# Antibody variants against a helix-turn-helix domain-containing protein

Target, a helix-turn-helix domain-containing protein: MEKYLTSNSVCEMFHISKRTLNRWQEKTPWGVPFPAPAFGSDGGTMKRYLTTEVIAWEEKCQVSEPVKKAI

Starting antibody Fv, numbered sequentially along each chain: VH: EVQLVQSGAEVKKPGESLKISCKGSGYNFENSSIGWVRQMPGKGLEWMGIIEPYFDRTRYSPSFQGQVTISADKSITTAYLQWSSLKASDTAMYYCARGPVLRHADYGHWGQGTLVTVSS VL: DIVMTQTPLSSPVTLGQPASISCRSSQSLDIIDWPTELYWLQQRPGQPPRLLIYEVSNRASGVPDRFSGSGAGTDFTLKISRVEAEDVGVYYCMQGMRLPVTFGGGTKVEIK

The predicted pose of the binder on its target:
Amino acid sequence: MEKYLTSNSVCEMFHISKRTLNRWQEKTPWGVPFPAPAFGSDGGTMKRYLTTEVIAWEEKCQVSEPVKKAI
Amino acid sequence: EVQLVQSGAEVKKPGESLKISCKGSGYNFENSSIGWVRQMPGKGLEWMGIIEPYFDRTRYSPSFQGQVTISADKSITTAYLQWSSLKASDTAMYYCARGPVLRHADYGHWGQGTLVTVSS
Amino acid sequence: DIVMTQTPLSSPVTLGQPASISCRSSQSLDIIDWPTELYWLQQRPGQPPRLLIYEVSNRASGVPDRFSGSGAGTDFTLKISRVEAEDVGVYYCMQGMRLPVTFGGGTKVEIK
């Protein structure tokens, strides 16, 4: 298991766009924001996410109540 | 081309161990998940569990927790399903299926199945 | 666990006539800003399952347009507008919103 994930790997794993990944910094469907990059930025060094933080986030989402659609 | 190729049919006796395989190709094995599904003769589909190779994480259906072991070897892009002691009631067809992480049931590709027959 | 209830159990259909299969979940599968994880599988006799419809209404690659999916919340439907001989088999709905993944009991489509 590698220490860091790139934005491309995150998008591939979760079948999301980079726009969605950026939006997930504020909130996600499960009410838990996606972890901030450990380093890197949109205009500089490529973003890197700690793998352990991504795991912890996914586990927290699994047990959270998702925001249901109003009908 | 994404393919999942499963190991061949098995004929076993009760009490024997067994490990069957599912080899993935044509995609990034580490960035996907592999689910295992049982189909008993003449019956519907039952989800057994899932492995996420990148996270080295396995989750089981409550019905199968402690009954089987799911594992993977990333170096040969292969997932495994194994029993320490087979029972006659384990006689079934076993499928592997590939999906993304987080979308646990988005099974776009299926293996051909492995028939396991357990009889005395 | 989310229970998936599928009706009918068997759907004998005259060639060229429509078929409709219902799937009901024990709780809503819809969440805000995420695709609804309701899927339909086709299993022809002697074959592995095949993904037919993903995310309620999207046809998988190579699936003819006579297959359509619809629904929301707890109620979902698979329709075959004109049943052909190769459509014989068992159809399953499947949800991925929460683990464990669960399937409907299956609907056998056969030619009468």

All structures and changes in binding were computational predictions, not measurements.

## Heavy-chain loops and the edge of CDR-L3

The first variant carried heavy-chain N31→H in CDR-H1, where the asparagine hydrogen-bonded to target E12 and lay against target M13. Predicted affinity was essentially unchanged, so the starting design remained the template. Histidine kept both interactions and reached target S9, while heavy-chain R103 lost its packing against target H15. One polar side chain apparently stood in for another.

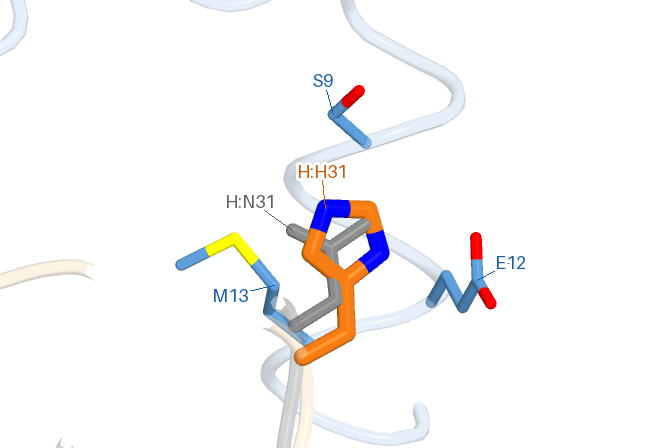
Heavy-chain N31→H, with the old side chain in gray, the new one in orange and target S9, E12 and M13 in blue. Here and below, any dashes link polar atoms that lie close in one sampled model; the text counts only contacts that most of the models share.

Light-chain L99→I altered a CDR-L3 residue that only grazed target Q62. The variant ranked level with the template and was not kept. Isoleucine sat more closely against target Q62, but an aliphatic contact with a polar side chain probably offered little.

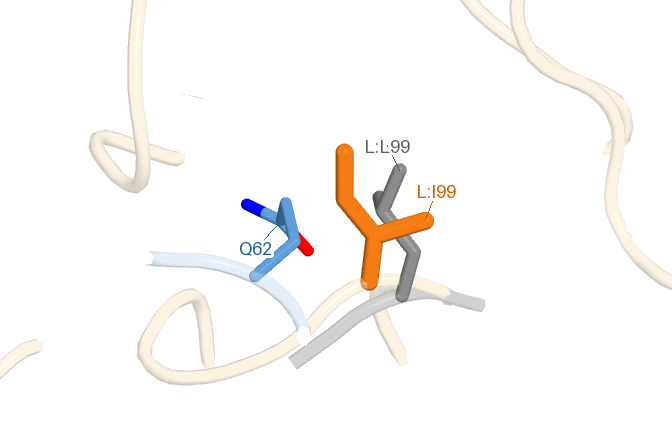
Light-chain L99→I beside target Q62.

Heavy-chain Y54→K and V101→E were made together. The tyrosine had contacted target L5 and M13 and hydrogen-bonded to target T51 and the Y4 backbone; the valine had rested on target M13 and F14. Predicted binding held steady, and the template was retained. Lysine formed a salt bridge with target E2, and glutamate preserved the valine's backbone hydrogen bond to target M13. The new charge pair may have offset the lost packing and hydrogen bonds.

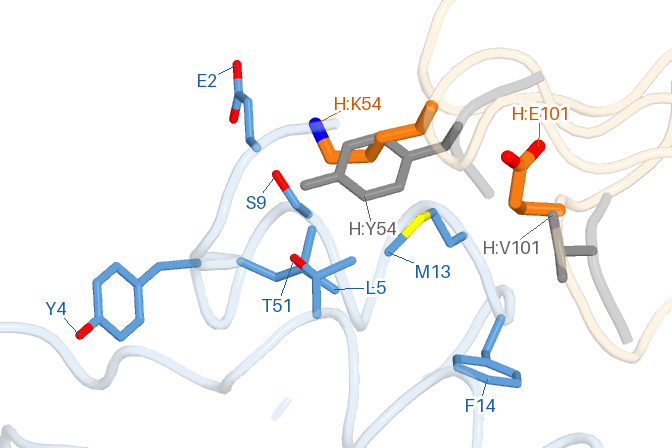
Heavy-chain Y54→K and V101→E with target E2, Y4, L5, M13, F14 and T51.

Heavy-chain E52→L replaced a CDR-H2 glutamate lying close to target E58. The mutation was predicted to boost binding and entered the template. Leucine made only marginal contact with target E58, and heavy-chain R57 lost its salt bridge to that residue. The gain therefore probably came from removing repulsion between neighboring negative charges.

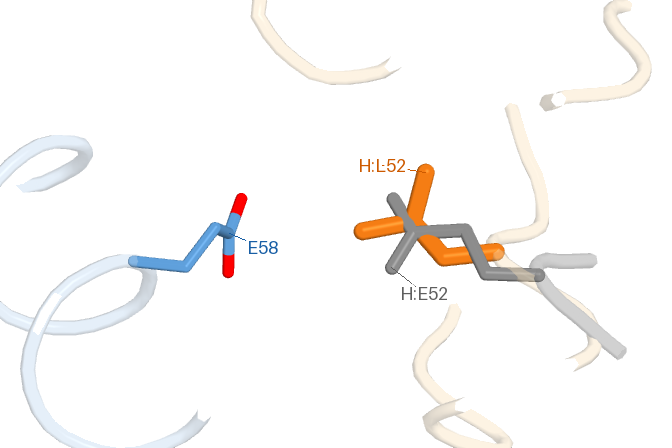
Heavy-chain E52→L beside target E58.

## CDR-L1 and the CDR-H1 periphery

Light-chain I32→Y changed a residue that lay along target V67, K68 and K69 and shared a backbone hydrogen bond with V67. Predicted affinity rose, and this variant became the template. Tyrosine kept that bond and reached target K27, while light-chain D33 gained a salt bridge with target R23. The longer aromatic side chain seemed to link separate target loops, outweighing the loss of nearby hydrogen bonds to target K68 and K69.

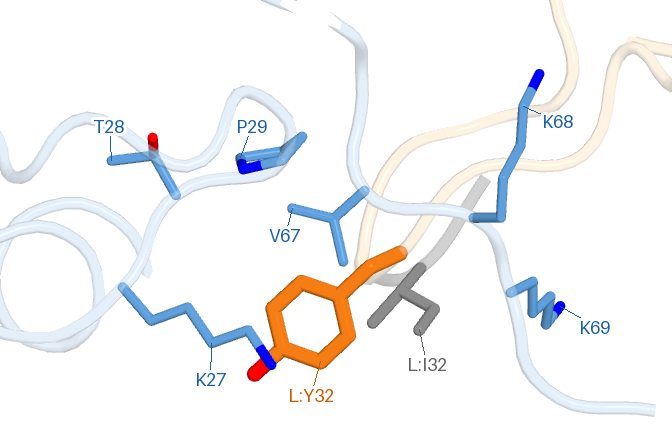
Light-chain I32→Y among target K27, T28, P29, V67, K68 and K69.

Heavy-chain E30→T involved a CDR-H1 residue with no persistent target contact. The ranking hardly moved, and the mutation was set aside. Threonine did not engage the target either, which likely explained the indifference to charge here.

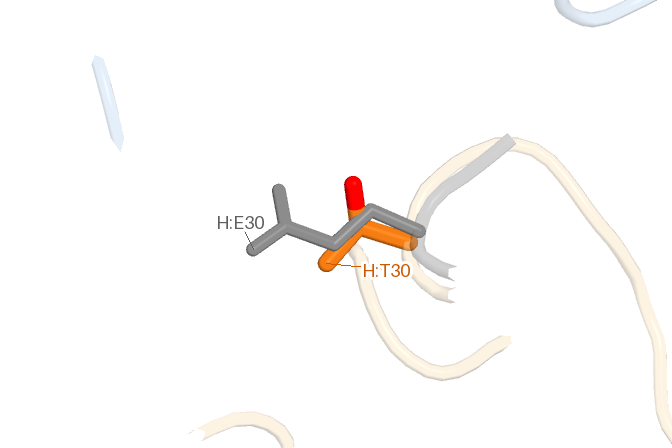
Heavy-chain E30→T, with no target residue near enough to be drawn.

The next variant combined heavy-chain R57→K with light-chain I31→F. The arginine had formed a salt bridge with target E59, and the isoleucine had touched target P29 and P66. This pair was predicted to bind far worse than the template. Lysine preserved the salt bridge, whereas phenylalanine contacted target P66 but not P29. A rigid ring may have fitted the prolines less well than a branched chain, although neither mutation was tested alone.

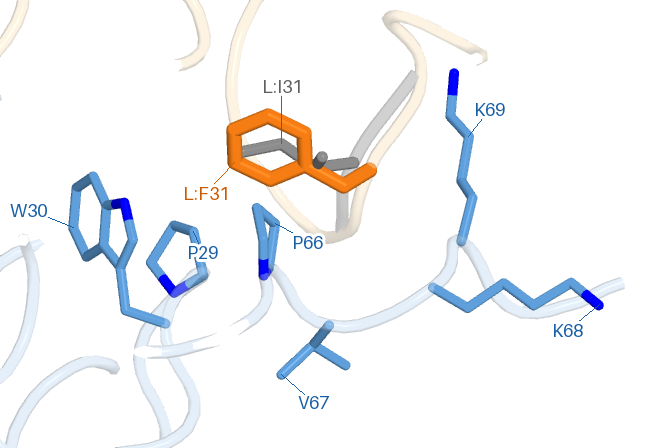
Light-chain I31→F near target P29, W30 and P66.

Heavy-chain N28→D, at a position without lasting target contact, was paired with light-chain I31→M, again replacing the isoleucine against target P29 and P66. The variant ranked lower and was dropped. Aspartate remained unengaged, methionine traded target P29 for target W30, and light-chain D30 lost contact with target K69. Both isoleucine replacements thus gave up target P29, a plausible but unisolated cause of their losses.

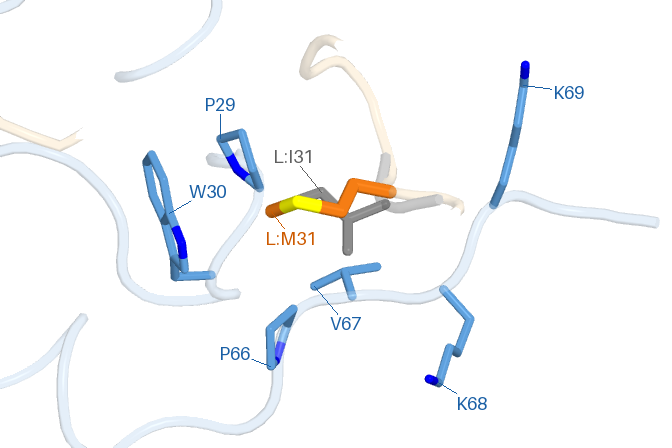
Light-chain I31→M near target P29, W30, P66 and K69.

Heavy-chain N28→S changed the same unengaged asparagine on its own. Predicted affinity stayed about the same, leaving the template in place. Serine merely brushed target E12, presumably too lightly to matter.

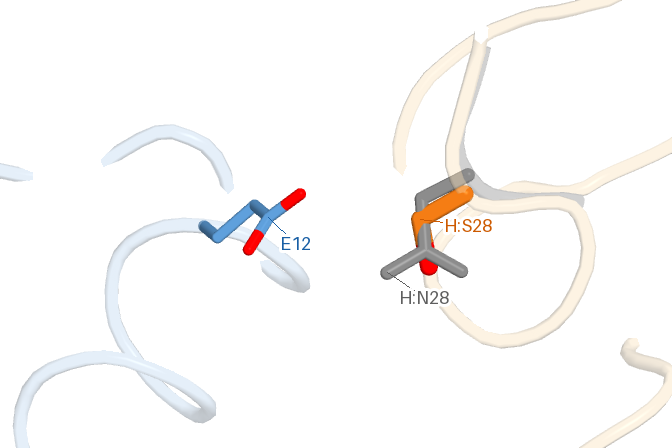
Heavy-chain N28→S beside target E12.

## Heavy-chain loops and CDR-L1

Heavy-chain L52→Y was combined with light-chain Y32→L. The original leucine had skimmed target E58, and the original tyrosine had spanned target K27 and V67. Predicted affinity fell sharply, and neither mutation was kept. Heavy-chain Y52 scarcely reached target E58 and Q62. Light-chain L32 held target V67 but not K27, and the salt bridge from light-chain D33 to target R23 disappeared. Undoing those light-chain contacts probably contributed, though the bulkier heavy-chain residue could also have been costly.

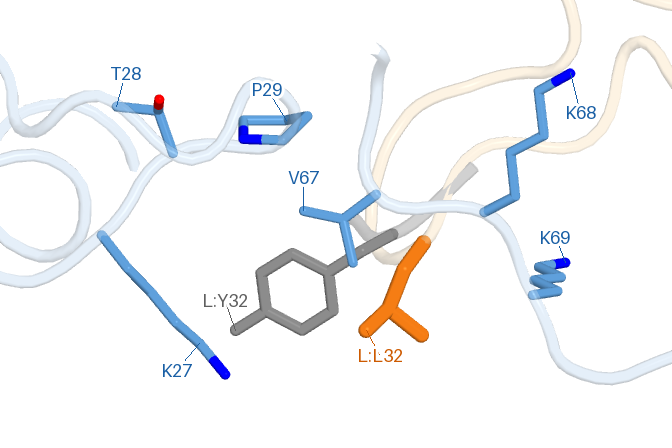
Light-chain Y32→L near target K27, T28, P29 and V67.

Heavy-chain N31→M and P100→R replaced, respectively, the residue contacting target E12 and M13 and a CDR-H3 proline resting on target H15. The variant was predicted to bind better, and both mutations joined the template. Methionine stayed against target M13 but gave up the hydrogen bond to E12, while arginine added a hydrogen bond to target H15. Heavy-chain R103 also bonded to the target F14 backbone, and heavy-chain R59 gained a salt bridge with target E59. These polar additions may explain the gain, which could not be assigned to either mutation alone.

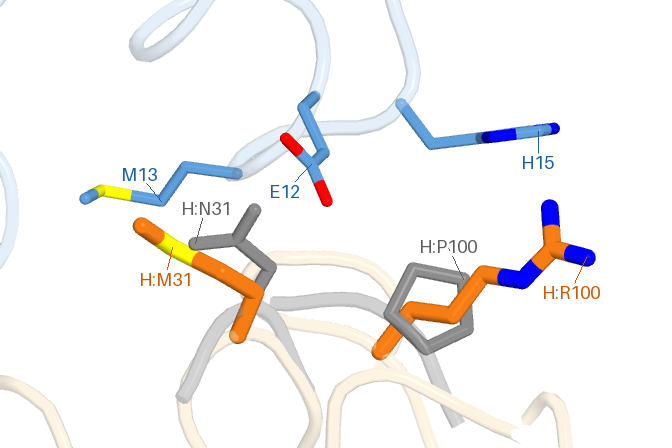
Heavy-chain N31→M and P100→R with target E12, M13 and H15.

Heavy-chain F55→I removed a CDR-H2 ring nestled against target M13, F14, I55 and E58. The mutation was predicted to diminish binding and was discarded. Of those partners, isoleucine retained only target I55, though it also touched target M1. Heavy-chain R59 lost its contacts with target E59 and Q62. The smaller side chain probably covered this largely hydrophobic patch less completely.

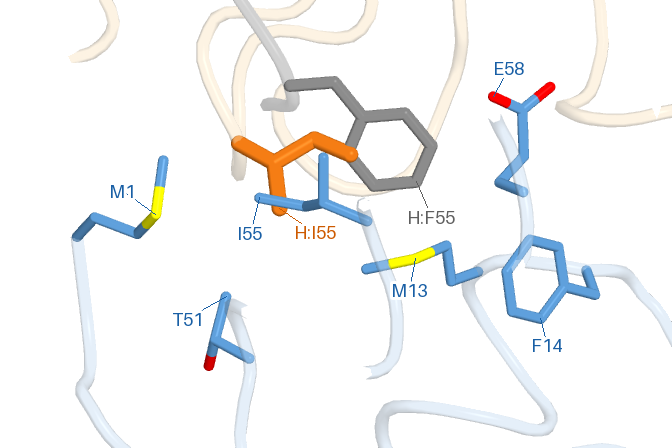
Heavy-chain F55→I among target M1, M13, F14, I55 and E58.

Heavy-chain E30→T was tried again on the updated template, where the glutamate still lacked a stable partner. Once more, predicted binding was about equal and the template stood. Threonine likewise found no partner, consistent with a position outside the interface.

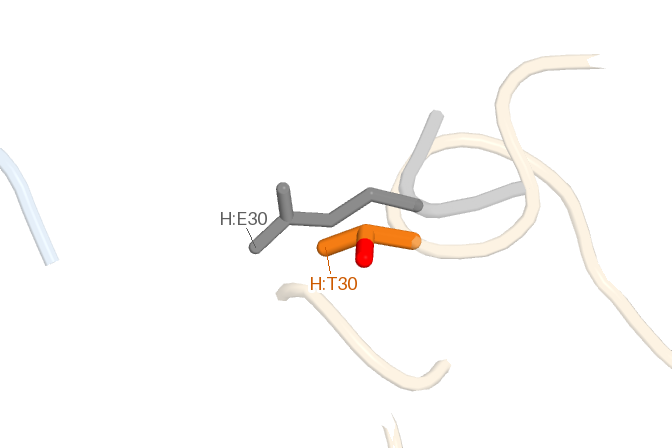
Heavy-chain E30→T, with no target residue within drawing distance.

Heavy-chain R57→K next accompanied heavy-chain L102→S. The arginine had paired with target E59, and the CDR-H3 leucine had sat against target F14, W24, W30 and W57. The variant ranked lower than the template. Lysine again maintained the salt bridge, but serine made only a glancing contact with target F14. A small polar residue likely left the aromatic cluster poorly filled, although a cost from the lysine could not be excluded.

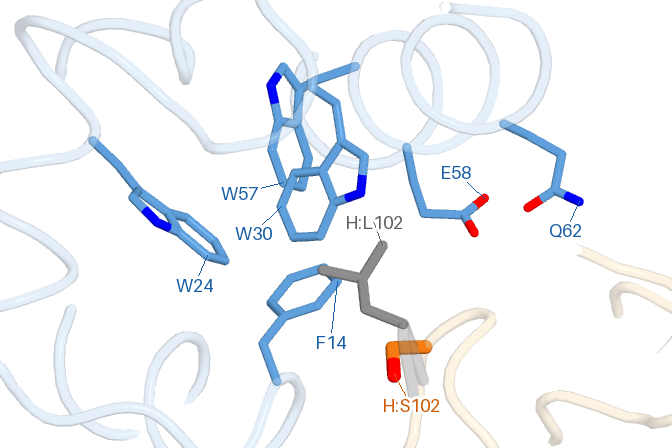
Heavy-chain L102→S among target F14, W24, W30 and W57.

Heavy-chain L52→R and R100→N replaced the leucine at the fringe of target E58 and the arginine hydrogen-bonded to target H15. Predicted affinity fell, so the template was unchanged. Heavy-chain R52 bonded to the target M13 backbone and formed a salt bridge with target E58, but heavy-chain R59 lost its own bridge to that glutamate. Asparagine did not keep the hydrogen bond to target H15. The variant may thus have merely exchanged one salt bridge for another while loosening CDR-H3.

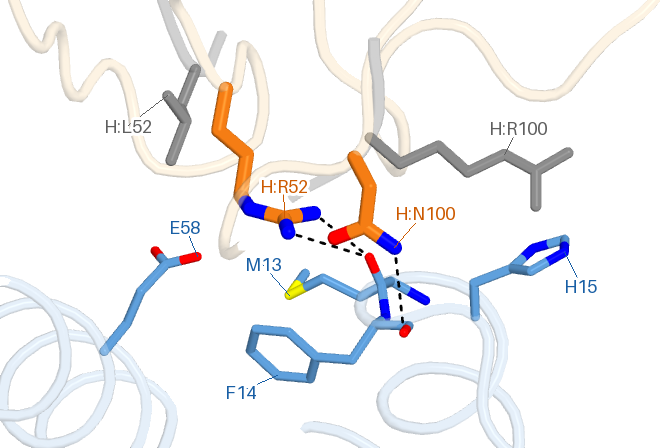
Heavy-chain L52→R and R100→N with target M13, F14, H15 and E58.

Heavy-chain L102→G, at the target's aromatic cluster, was combined with light-chain Y32→I, where the ring had contacted target K27, T28 and V67. This variant was predicted to bind much worse and was not adopted. Glycine hardly touched target F14 and missed the tryptophans. Isoleucine kept the backbone hydrogen bond to target V67 and reached K69, but lost target K27 and T28. Both mutations plausibly contributed, as isoleucine had already ranked below tyrosine here and glycine has no side chain to bury.

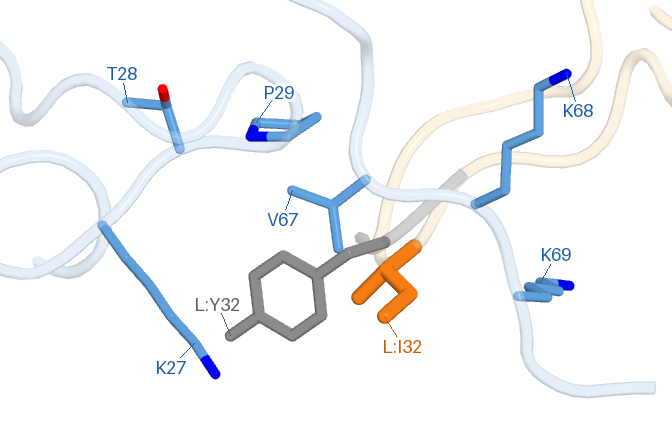
Light-chain Y32→I near target K27, T28, V67 and K69.

## The interface as a whole

The best design carried heavy-chain N31→M, E52→L and P100→R together with light-chain I32→Y. It ranked far higher than the start, and its interface was predicted with confidence.

Final sequence: VH: EVQLVQSGAEVKKPGESLKISCKGSGYNFEMSSIGWVRQMPGKGLEWMGIILPYFDRTRYSPSFQGQVTISADKSITTAYLQWSSLKASDTAMYYCARGRVLRHADYGHWGQGTLVTVSS VL: DIVMTQTPLSSPVTLGQPASISCRSSQSLDIYDWPTELYWLQQRPGQPPRLLIYEVSNRASGVPDRFSGSGAGTDFTLKISRVEAEDVGVYYCMQGMRLPVTFGGGTKVEIK

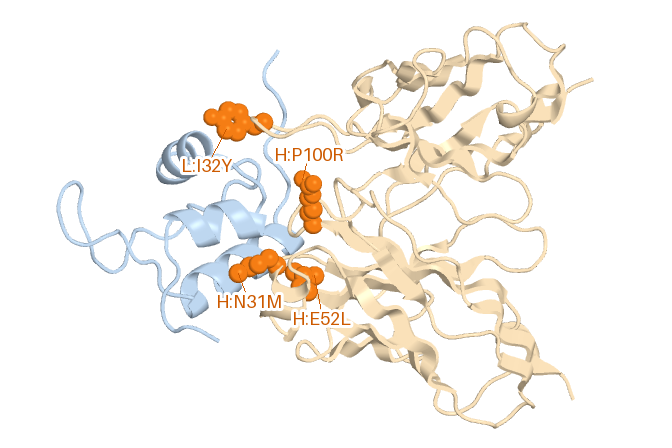
The final complex, with the target in pale blue, the antibody in pale orange and side chains that differ from the start as orange spheres.

The predictions favored substantial hydrophobic side chains against the target's nonpolar surfaces. Single mutations supported aromatic rings over isoleucine at heavy-chain 55, against target M13, F14 and I55, and at light-chain 32, spanning target K27 and V67. Paired mutations suggested keeping heavy-chain L102 in the aromatic cluster and light-chain I31 against target P29 and P66. Light-chain W34 contacted target I16, W24, P29 and W30 but was never varied.

Around this core, the favored design matched charges: heavy-chain R57 and R59 faced the acidic E58–E59 stretch of the target, light-chain R98 met target E65, and light-chain D33 met target R23. Heavy-chain R100, favored together with M31, joined heavy-chain R103 in hydrogen bonding around target H15. Heavy-chain 28 and 30 and light-chain 99 were indifferent to the single mutations tried.

The predictions argued against an acidic residue at heavy-chain 52, beside target E58, where neutral leucine sufficed. They also disfavored losing the rings at heavy-chain 55 or light-chain 32 and, on the evidence of paired mutations only, shrinking heavy-chain L102 or reshaping light-chain I31.